Biochemist: The target is RecO, a DNA repair protein from Bacillaceae, possibly just one domain of it, and the binder is an 86-residue minibinder.

Target sequence: MLEKVKGIVLKTQEYGETHKIVTLFGEQTGKITAIARGANKPRSKMTAITQPFIYAENFLYLNARGLSTLQQGDVIDSFRGIREDIIKTAYAAYIAELTDKIMERHEADAFLFKQLYLTLKEYLRVKNQQFRL

Starting binder: MTVLARLLQLVEDILDSGPDEGASLIVVSFYPSNVVKNSPDYAEVEEFFEALFDVVEEYAEDPEVTENDILRLAVAKFRRRVRAAQ

The two are predicted to dock like this:
Amino acid sequence: MLEKVKGIVLKTQEYGETHKIVTLFGEQTGKITAIARGANKPRSKMTAITQPFIYAENFLYLNARGLSTLQQGDVIDSFRGIREDIIKTAYAAYIAELTDKIMERHEADAFLFKQLYLTLKEYLRVKNQQFRL
Amino acid sequence: MTVLARLLQLVEDILDSGPDEGASLIVVSFYPSNVVKNSPDYAEVEEFFEALFDVVEEYAEDPEVTENDILRLAVAKFRRRVRAAQ
Repeated sequence: MLEKVKGIVLKTQEYGETHKIVTLFGEQTGKITAIARGANKPRSKMTAITQPFIYAENFLYLNARGLSTLQQGDVIDSFRGIREDIIKTAYAAYIAELTDKIMERHEADAFLFKQLYLTLKEYLRVKNQQFRL
Repeated sequence: MTVLARLLQLVEDILDSGPDEGASLIVVSFYPSNVVKNSPDYAEVEEFFEALFDVVEEYAEDPEVTENDILRLAVAKFRRRVRAAQ
């Protein structure tokens, strides 16, 4: 049965000629690692939902003990302004990598999810301002 | 030793004395795409991962199938496909 998971892509990896492996931060599920078969093919329906930092409603066969299977999904927010700016992209990638490394698999953390979402969304709203740490 | 032979040896090592939970993730993490694409035997290695992904999808949500079972089934499916292609 397909499970519906709202989540943000933390990272992606190409696999073989046509597939991707996606690390997803699910709002209700925590971290999921999933194979997205055919996601790297031209005109794949999964191209958008398998890019880093995409916030989407994902439909998966969940495997709590190992590799899940991503079947399809619908984008909620692409945070487009981030990927159009090399510096913002680098910071988003760093934050996503840090999030991935501190999270245990399948441990939901709604507070951390909200913080990640707001961080990515704020990059869009401060597009023309200098980045401050 | 070929990349395929090393991959199958890793699977055997996991099945013999490795963890069950996350076993498929371990196999995937040891053989990222750049290692697979650059290997002289990449076509066979890709066929193994196709078999693995087929098994993962087929037995998704089956509570009686373990991660070690996934690996055993993947090896069996891969070997049947290689034999059929000869």

What is the site like?

Structural biologist: The target's strands present Tyr15, His19, Ile35, Arg37 and Tyr61, beside a loop carrying Arg65, Gly66 and Leu67. The binder meets them mainly with helices 2 and 3. Every structure and outcome here is a prediction, with no measured affinity behind it.

Biochemist: Binder Val56, in helix 3, rests on target Leu67, while Glu67, in helix 4, hydrogen-bonds to target Asn63 and lies against Arg65. Does Val56Ala with Glu67Val give better affinity?

Structural biologist: No, far poorer predicted affinity, so the starting design remains the current lead. No reliable pose emerges. Less hydrophobic bulk or the lost polar group could be responsible.

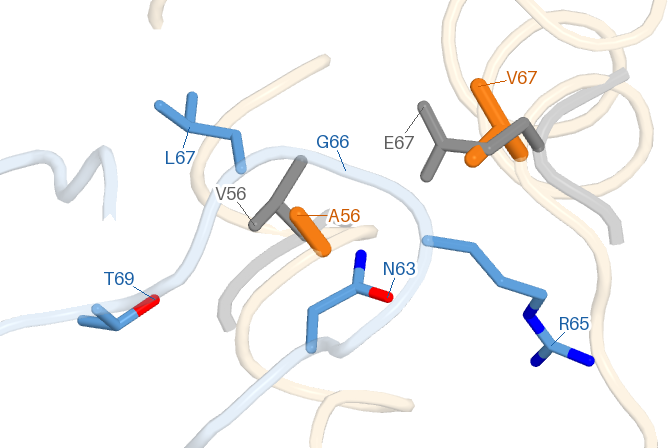
Val56Ala and Glu67Val overlaid on the earlier pose near target Asn63, Arg65 and Leu67, with old side chains gray, new ones orange and target residues blue. These views use one predicted model apiece and draw its polar contacts as dashes; some don't hold up in repeat predictions, and the text doesn't count them.

Biochemist: Binder Gly22, in a loop, makes a backbone-to-backbone hydrogen bond with target Arg65. How does Gly22Asn change affinity?

Structural biologist: It probably raises it greatly, and this design becomes the current lead. The backbone bond stays, binder Glu21 gains a salt bridge to Arg65, and binder Glu46 no longer sits close to the like-charged target Glu17. Asparagine may settle the loop in a helpful shape.

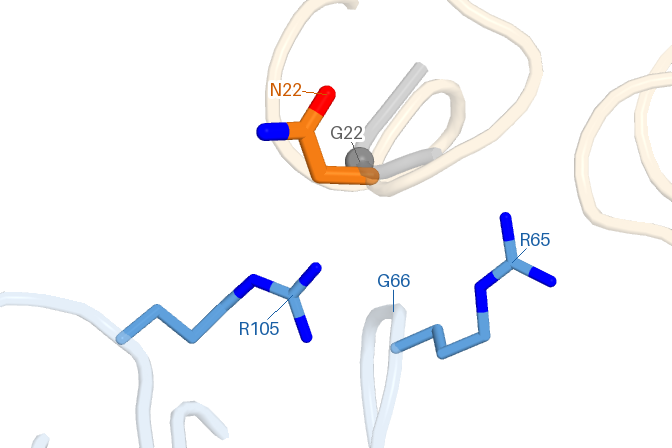
Gly22Asn near target Arg65, Gly66 and Arg105.

Biochemist: With Asn22 making that backbone bond, does Asn22Met impair binding?

Structural biologist: Yes, predicted binding is severely impaired. The bond survives, but Glu21's bridge to target Arg65 goes. Of the residues tried here, only asparagine accompanies that bridge, which suggests an effect on loop shape.

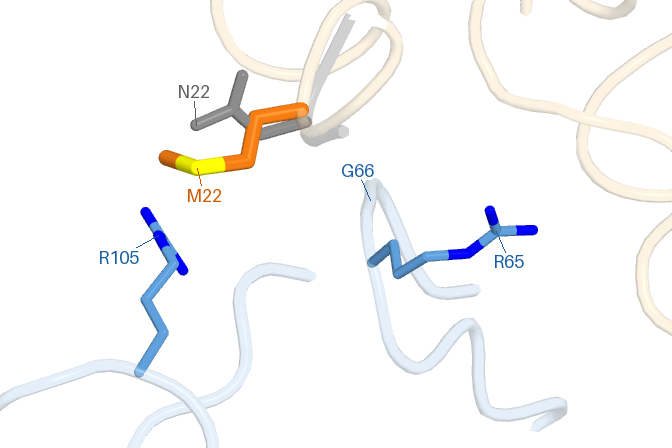
Asn22Met near target Arg65, Gly66 and Arg105.

Biochemist: Binder Phe53, in helix 3, nestles among target Tyr15, His19, Ile35, Arg37 and Leu67. How does Phe53Ser compare with the current lead?

Structural biologist: It falls far short in predicted affinity. Serine touches Tyr15 and hydrogen-bonds to Arg37 but leaves the other partners, and binder Glu57 loses target Tyr61, Thr69 and Gln71. New polar bonds apparently cannot replace the ring's broad packing.

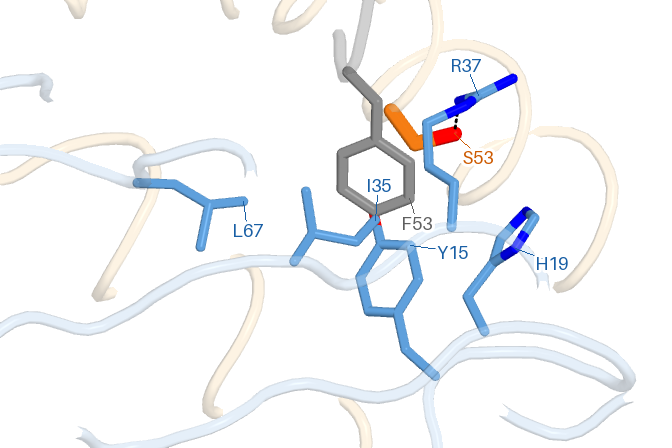
Phe53Ser among target Tyr15, His19, Ile35, Arg37 and Leu67.

Biochemist: Back to binder Val56, against target Leu67. Does Val56Glu improve affinity?

Structural biologist: No, the computed affinity is much poorer. Glutamate hydrogen-bonds to target Asn63 and gives up Leu67, whose greasy side chain probably needs a nonpolar partner.

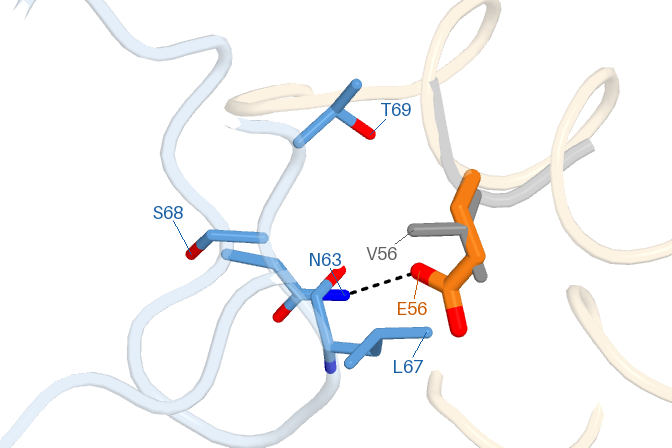
Val56Glu near target Asn63, Leu67 and Thr69.

Biochemist: Binder Ser24, in helix 2, hydrogen-bonds to the backbone of target Leu67. What does Ser24Leu do to affinity?

Structural biologist: It probably lowers it sharply, and the model finds no convincing pose. Leucine lacks the hydroxyl for that bond and may also crowd the target's loop.

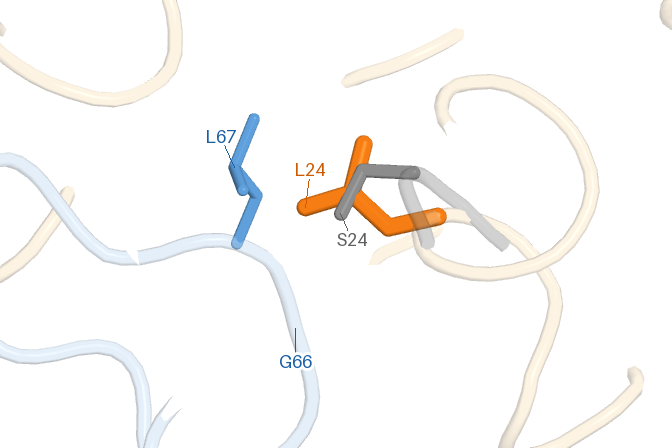
Ser24Leu overlaid on the earlier pose beside target Gly66 and Leu67.

Biochemist: The binder's loop residue Glu21 forms the salt bridge with target Arg65. Does Glu21Ala impair binding?

Structural biologist: Yes, predicted binding is impaired, plainly but not drastically. Alanine only grazes target Arg65 and Gly66. The charge pair seems useful, though the larger drop with Asn22Met suggests this loop contributes more than the bridge.

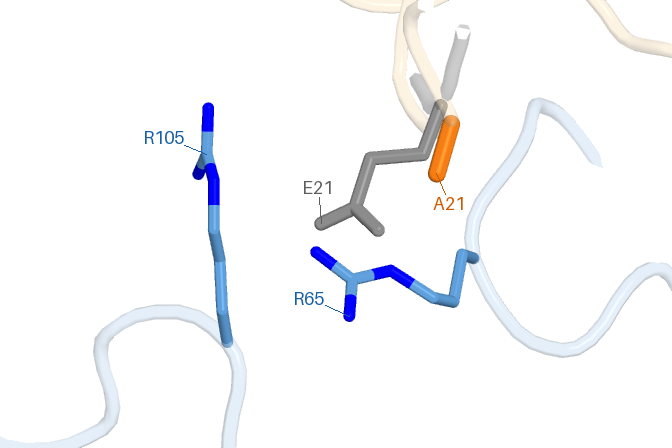
Glu21Ala near target Arg65 and Arg105.

Biochemist: Binder Glu61, in a loop, lies against target Leu62 and shares a backbone hydrogen bond with it, while Glu67 leans on target Arg65. How does Glu61His with Glu67Ile compare?

Structural biologist: It is predicted to fall well below the current lead, with no dependable pose. Losing an acid beside Arg65 may hurt, but the two swaps cannot be separated.

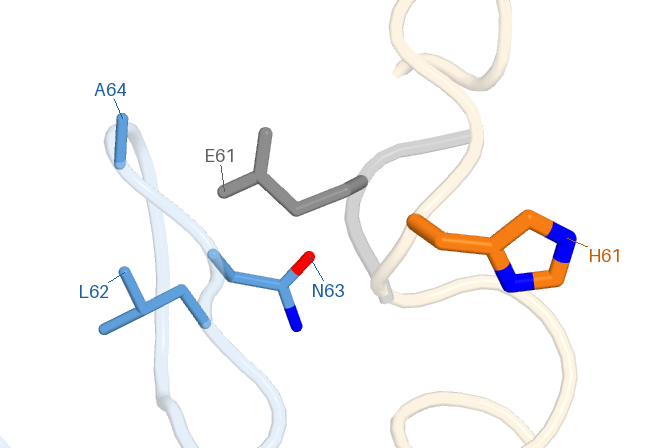
Glu61His overlaid on the earlier pose near target Leu62, Asn63 and Ala64.

Biochemist: Binder Leu25, in helix 2, contacts target Thr33, Gly66, Leu67 and Arg105, and Phe49, in helix 3, contacts target Tyr15. Does Leu25Trp with Phe49Tyr give better affinity?

Structural biologist: No, far poorer, by prediction. Tyr49 keeps Tyr15, but Trp25 reaches only target Ile21 and Thr33. Binder Glu21 loses its bridge and Phe53 loses Tyr15. Tryptophan may be too bulky, though the added hydroxyl could also contribute.

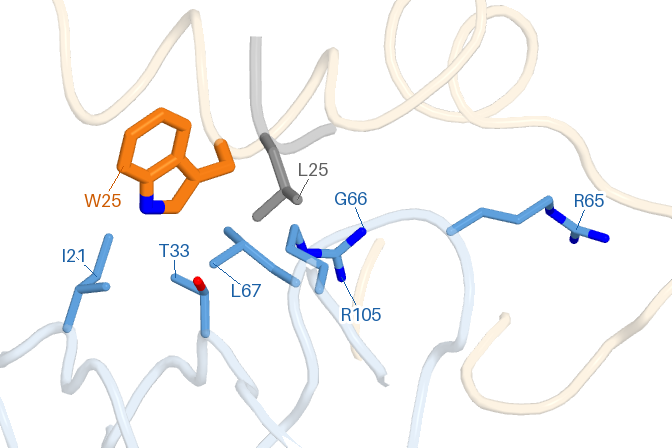
Leu25Trp near target Ile21, Thr33, Gly66, Leu67 and Arg105.

Biochemist: Binder Asp20, in a loop, has no lasting target contact, while Phe53 fills the patch around target Tyr15 and Ile35. How does Asp20Gly with Phe53Tyr change affinity?

Structural biologist: It probably lowers it greatly, and the pose is uncertain. A hydroxyl might fit poorly in that patch, or glycine might loosen the loop.

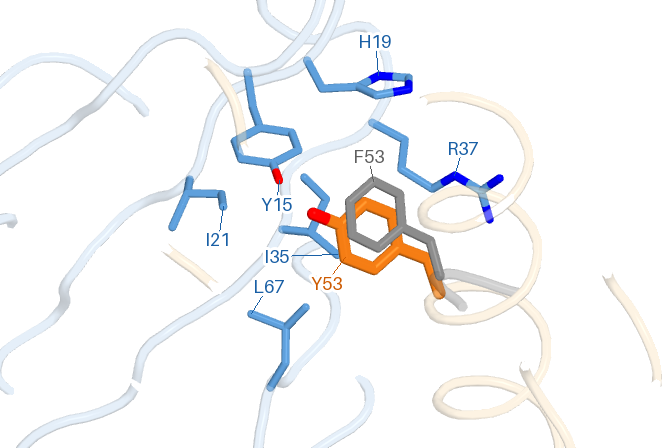
Phe53Tyr overlaid on the earlier pose among target Tyr15, His19, Ile35, Arg37 and Leu67.

Biochemist: At the same patch, does Phe53Ile alone impair binding?

Structural biologist: Yes, heavily, in the prediction. Isoleucine keeps only target Ile35 and Arg37, while binder Val56 loses target Leu67 and Glu21 loses its bridge. Being hydrophobic seems insufficient without the ring's shape and reach.

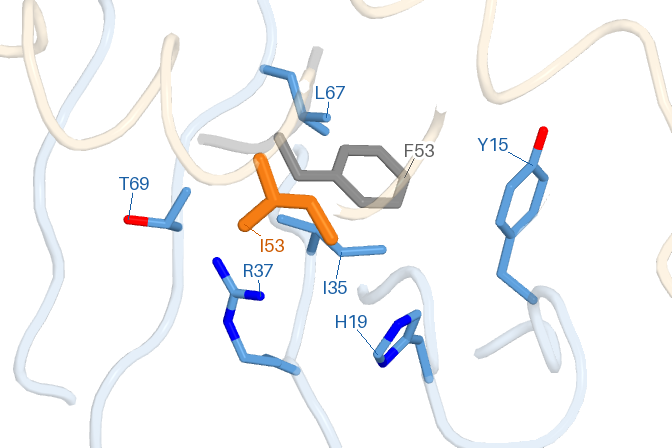
Phe53Ile among target Tyr15, His19, Ile35, Arg37 and Leu67.

Biochemist: Binder Tyr31, in helix 2, has a hydrogen bond to target Tyr15 involving the backbone. How does Tyr31Phe measure up?

Structural biologist: Its expected affinity is far below the current lead's. That bond persists, and binder Glu61 gains contact with target Glu3. The hydroxyl appears to matter, but these contacts don't show why.

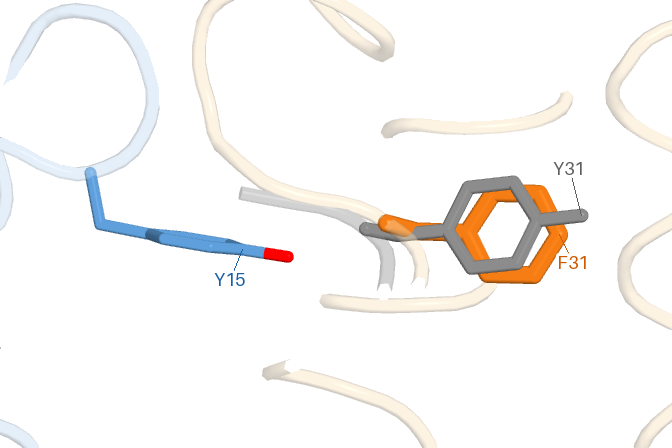
Tyr31Phe beside target Tyr15.

Biochemist: Neither binder Ser29, in helix 2, nor Val65, in a loop, steadily touches the target in the current lead. Does Ser29Gln with Val65Leu give better affinity?

Structural biologist: Yes, plainly better predicted affinity, and both swaps join Asn22 in the current lead. Neither new residue makes a steady target contact. Binder Glu61 gains target Glu3, and binder Val28 loses target Ile21. The benefit may come through the binder's own fold, and neither swap can be credited alone.

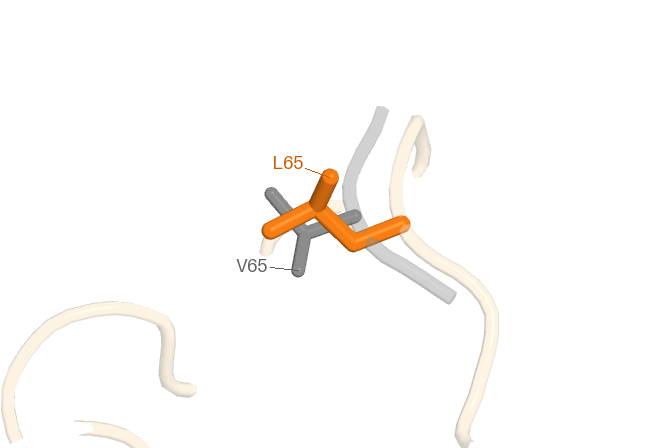
Val65Leu, with no target residue near enough to draw.

Biochemist: Binder Leu4 and Ile14, in helix 1, also lack steady target contacts. How does Leu4Asn with Ile14Asn change affinity?

Structural biologist: It probably lowers it steeply, leaving no trustworthy pose. These hydrophobic residues may support the binder's core, where asparagine would be poorly suited.

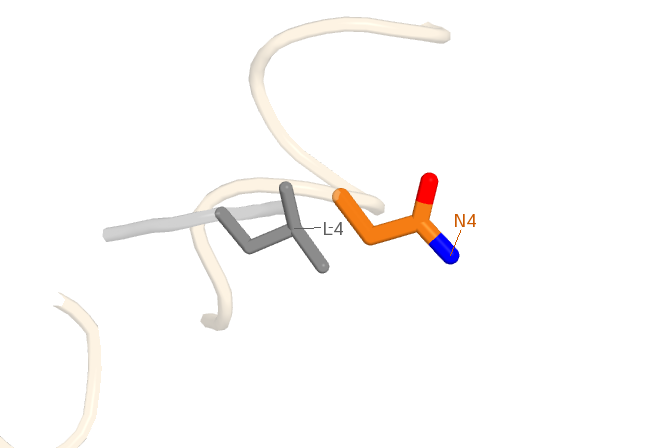
Leu4Asn overlaid on the earlier pose, with no target residue near enough to draw.

Biochemist: Binder Phe49 rests on target Tyr15, and Phe53 spans the patch from Tyr15 to Leu67. Does Phe49Leu with Phe53Met impair binding?

Structural biologist: Yes, modelled binding suffers badly. Leu49 keeps Tyr15, but Met53 holds only target His19, Ile35 and Arg37. Binder Tyr31 and Val56 lose their packing on the target, despite gains at Asn22 and Val28. That fits a preference for phenylalanine at 53, without clearing Phe49Leu.

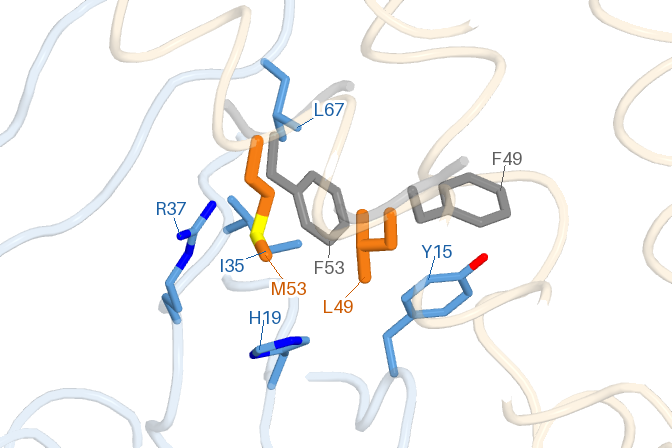
Phe49Leu and Phe53Met among target Tyr15, His19, Ile35, Arg37 and Leu67.

Biochemist: Binder Glu46, in helix 3, just brushes target Gly16. How does Glu46Gln compare with the current lead?

Structural biologist: It falls far short in the prediction. The binder adopts a different pose, with Gln46 making no steady target contact. So faint an original contact doesn't explain the drop.

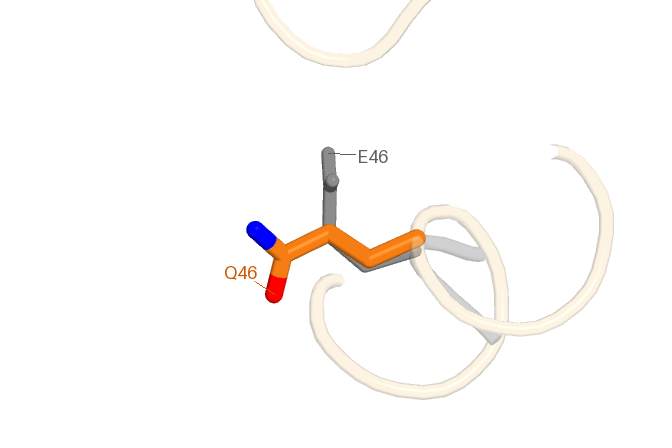
Glu46Gln with the old binder overlaid on the new pose and no target residue near enough to draw.

Biochemist: Binder Ser24 still bonds to the backbone of target Leu67. Does Ser24Ala give better affinity?

Structural biologist: No, much poorer predicted affinity. Alanine hardly reaches Leu67, and binder Leu25 loses it too. Gains between binder Val28 and target Ile21, and binder Glu57 and target Arg37, don't compensate. Since small alanine and large leucine both fare badly, the hydroxyl is probably what counts.

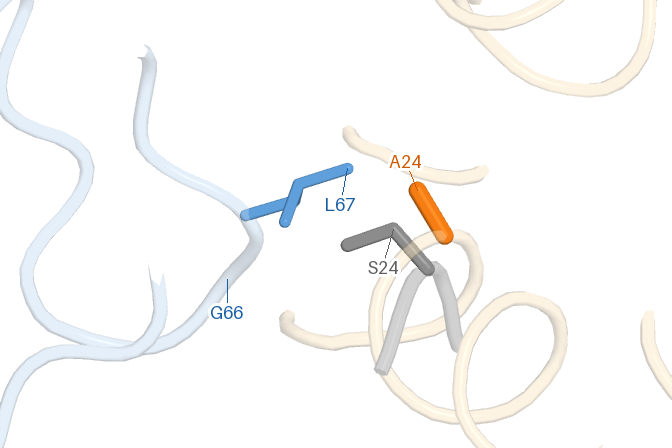
Ser24Ala beside target Gly66 and Leu67.

Biochemist: Binder Glu67 lies against target Arg65. How does Glu67Gln change affinity?

Structural biologist: It probably lowers it greatly. Glutamine leaves Arg65 and only skims target Asn63, Gly66 and Leu67. Binder Val28 and Glu57 make the same gains as with Ser24Ala, while Glu61 loses target Glu3. The two side chains are similar in size, so charge likely matters, consistent with the paired valine and isoleucine swaps here.

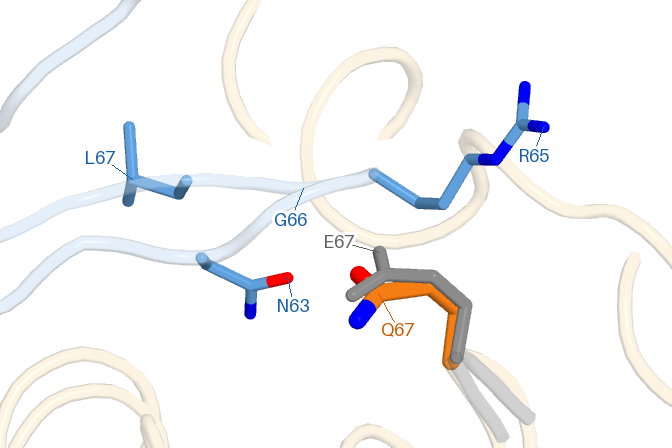
Glu67Gln near target Asn63, Arg65, Gly66 and Leu67.

Biochemist: Which design comes out best overall?

Structural biologist: The one carrying Gly22Asn, Ser29Gln and Val65Leu. It is predicted to bind far better than the start, with a confidently modelled interface.

Final binder: MTVLARLLQLVEDILDSGPDENASLIVVQFYPSNVVKNSPDYAEVEEFFEALFDVVEEYAEDPELTENDILRLAVAKFRRRVRAAQ

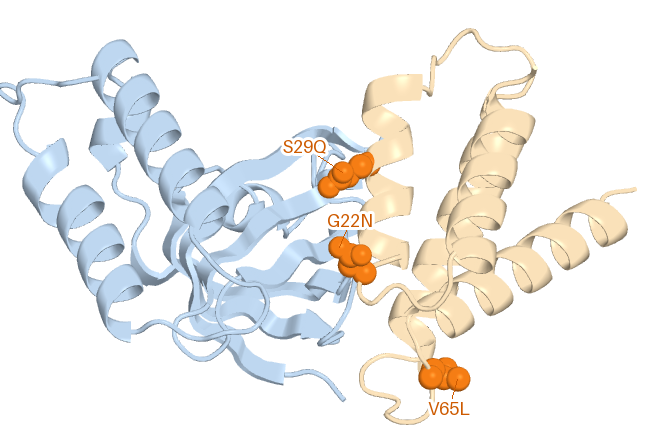
The final complex, with the target pale blue, the binder pale orange and side chains that differ from the start as orange spheres.

Biochemist: So what does this target want from a binder?

Structural biologist: The predictions favor phenylalanine at binder position 53, spanning target Tyr15, His19, Ile35, Arg37 and Leu67. Around it, binder Val28, Pro32 and Phe49 cover target Tyr15, while Leu25 and Val56 give target Leu67 nonpolar partners. They also favor hydroxyls on binder Ser24 and Tyr31, which in the final model bond to the backbones of target Leu67 and Gly16, and an acid at binder 67 beside target Arg65. Binder Glu50 and Asp54 pair with target Arg37, and Glu57 bonds to target Gln71, though none of those acids is tested by a swap.

Outside the final model's steady contacts, the predictions favor keeping binder Glu21, Asn22 and Glu46, along with Gln29 and Leu65 as a pair. They argue against smaller or nonaromatic residues at 53, a charge at 56, stripping those hydroxyls, neutralizing Glu46 or Glu67, and making Leu4 and Ile14 polar together.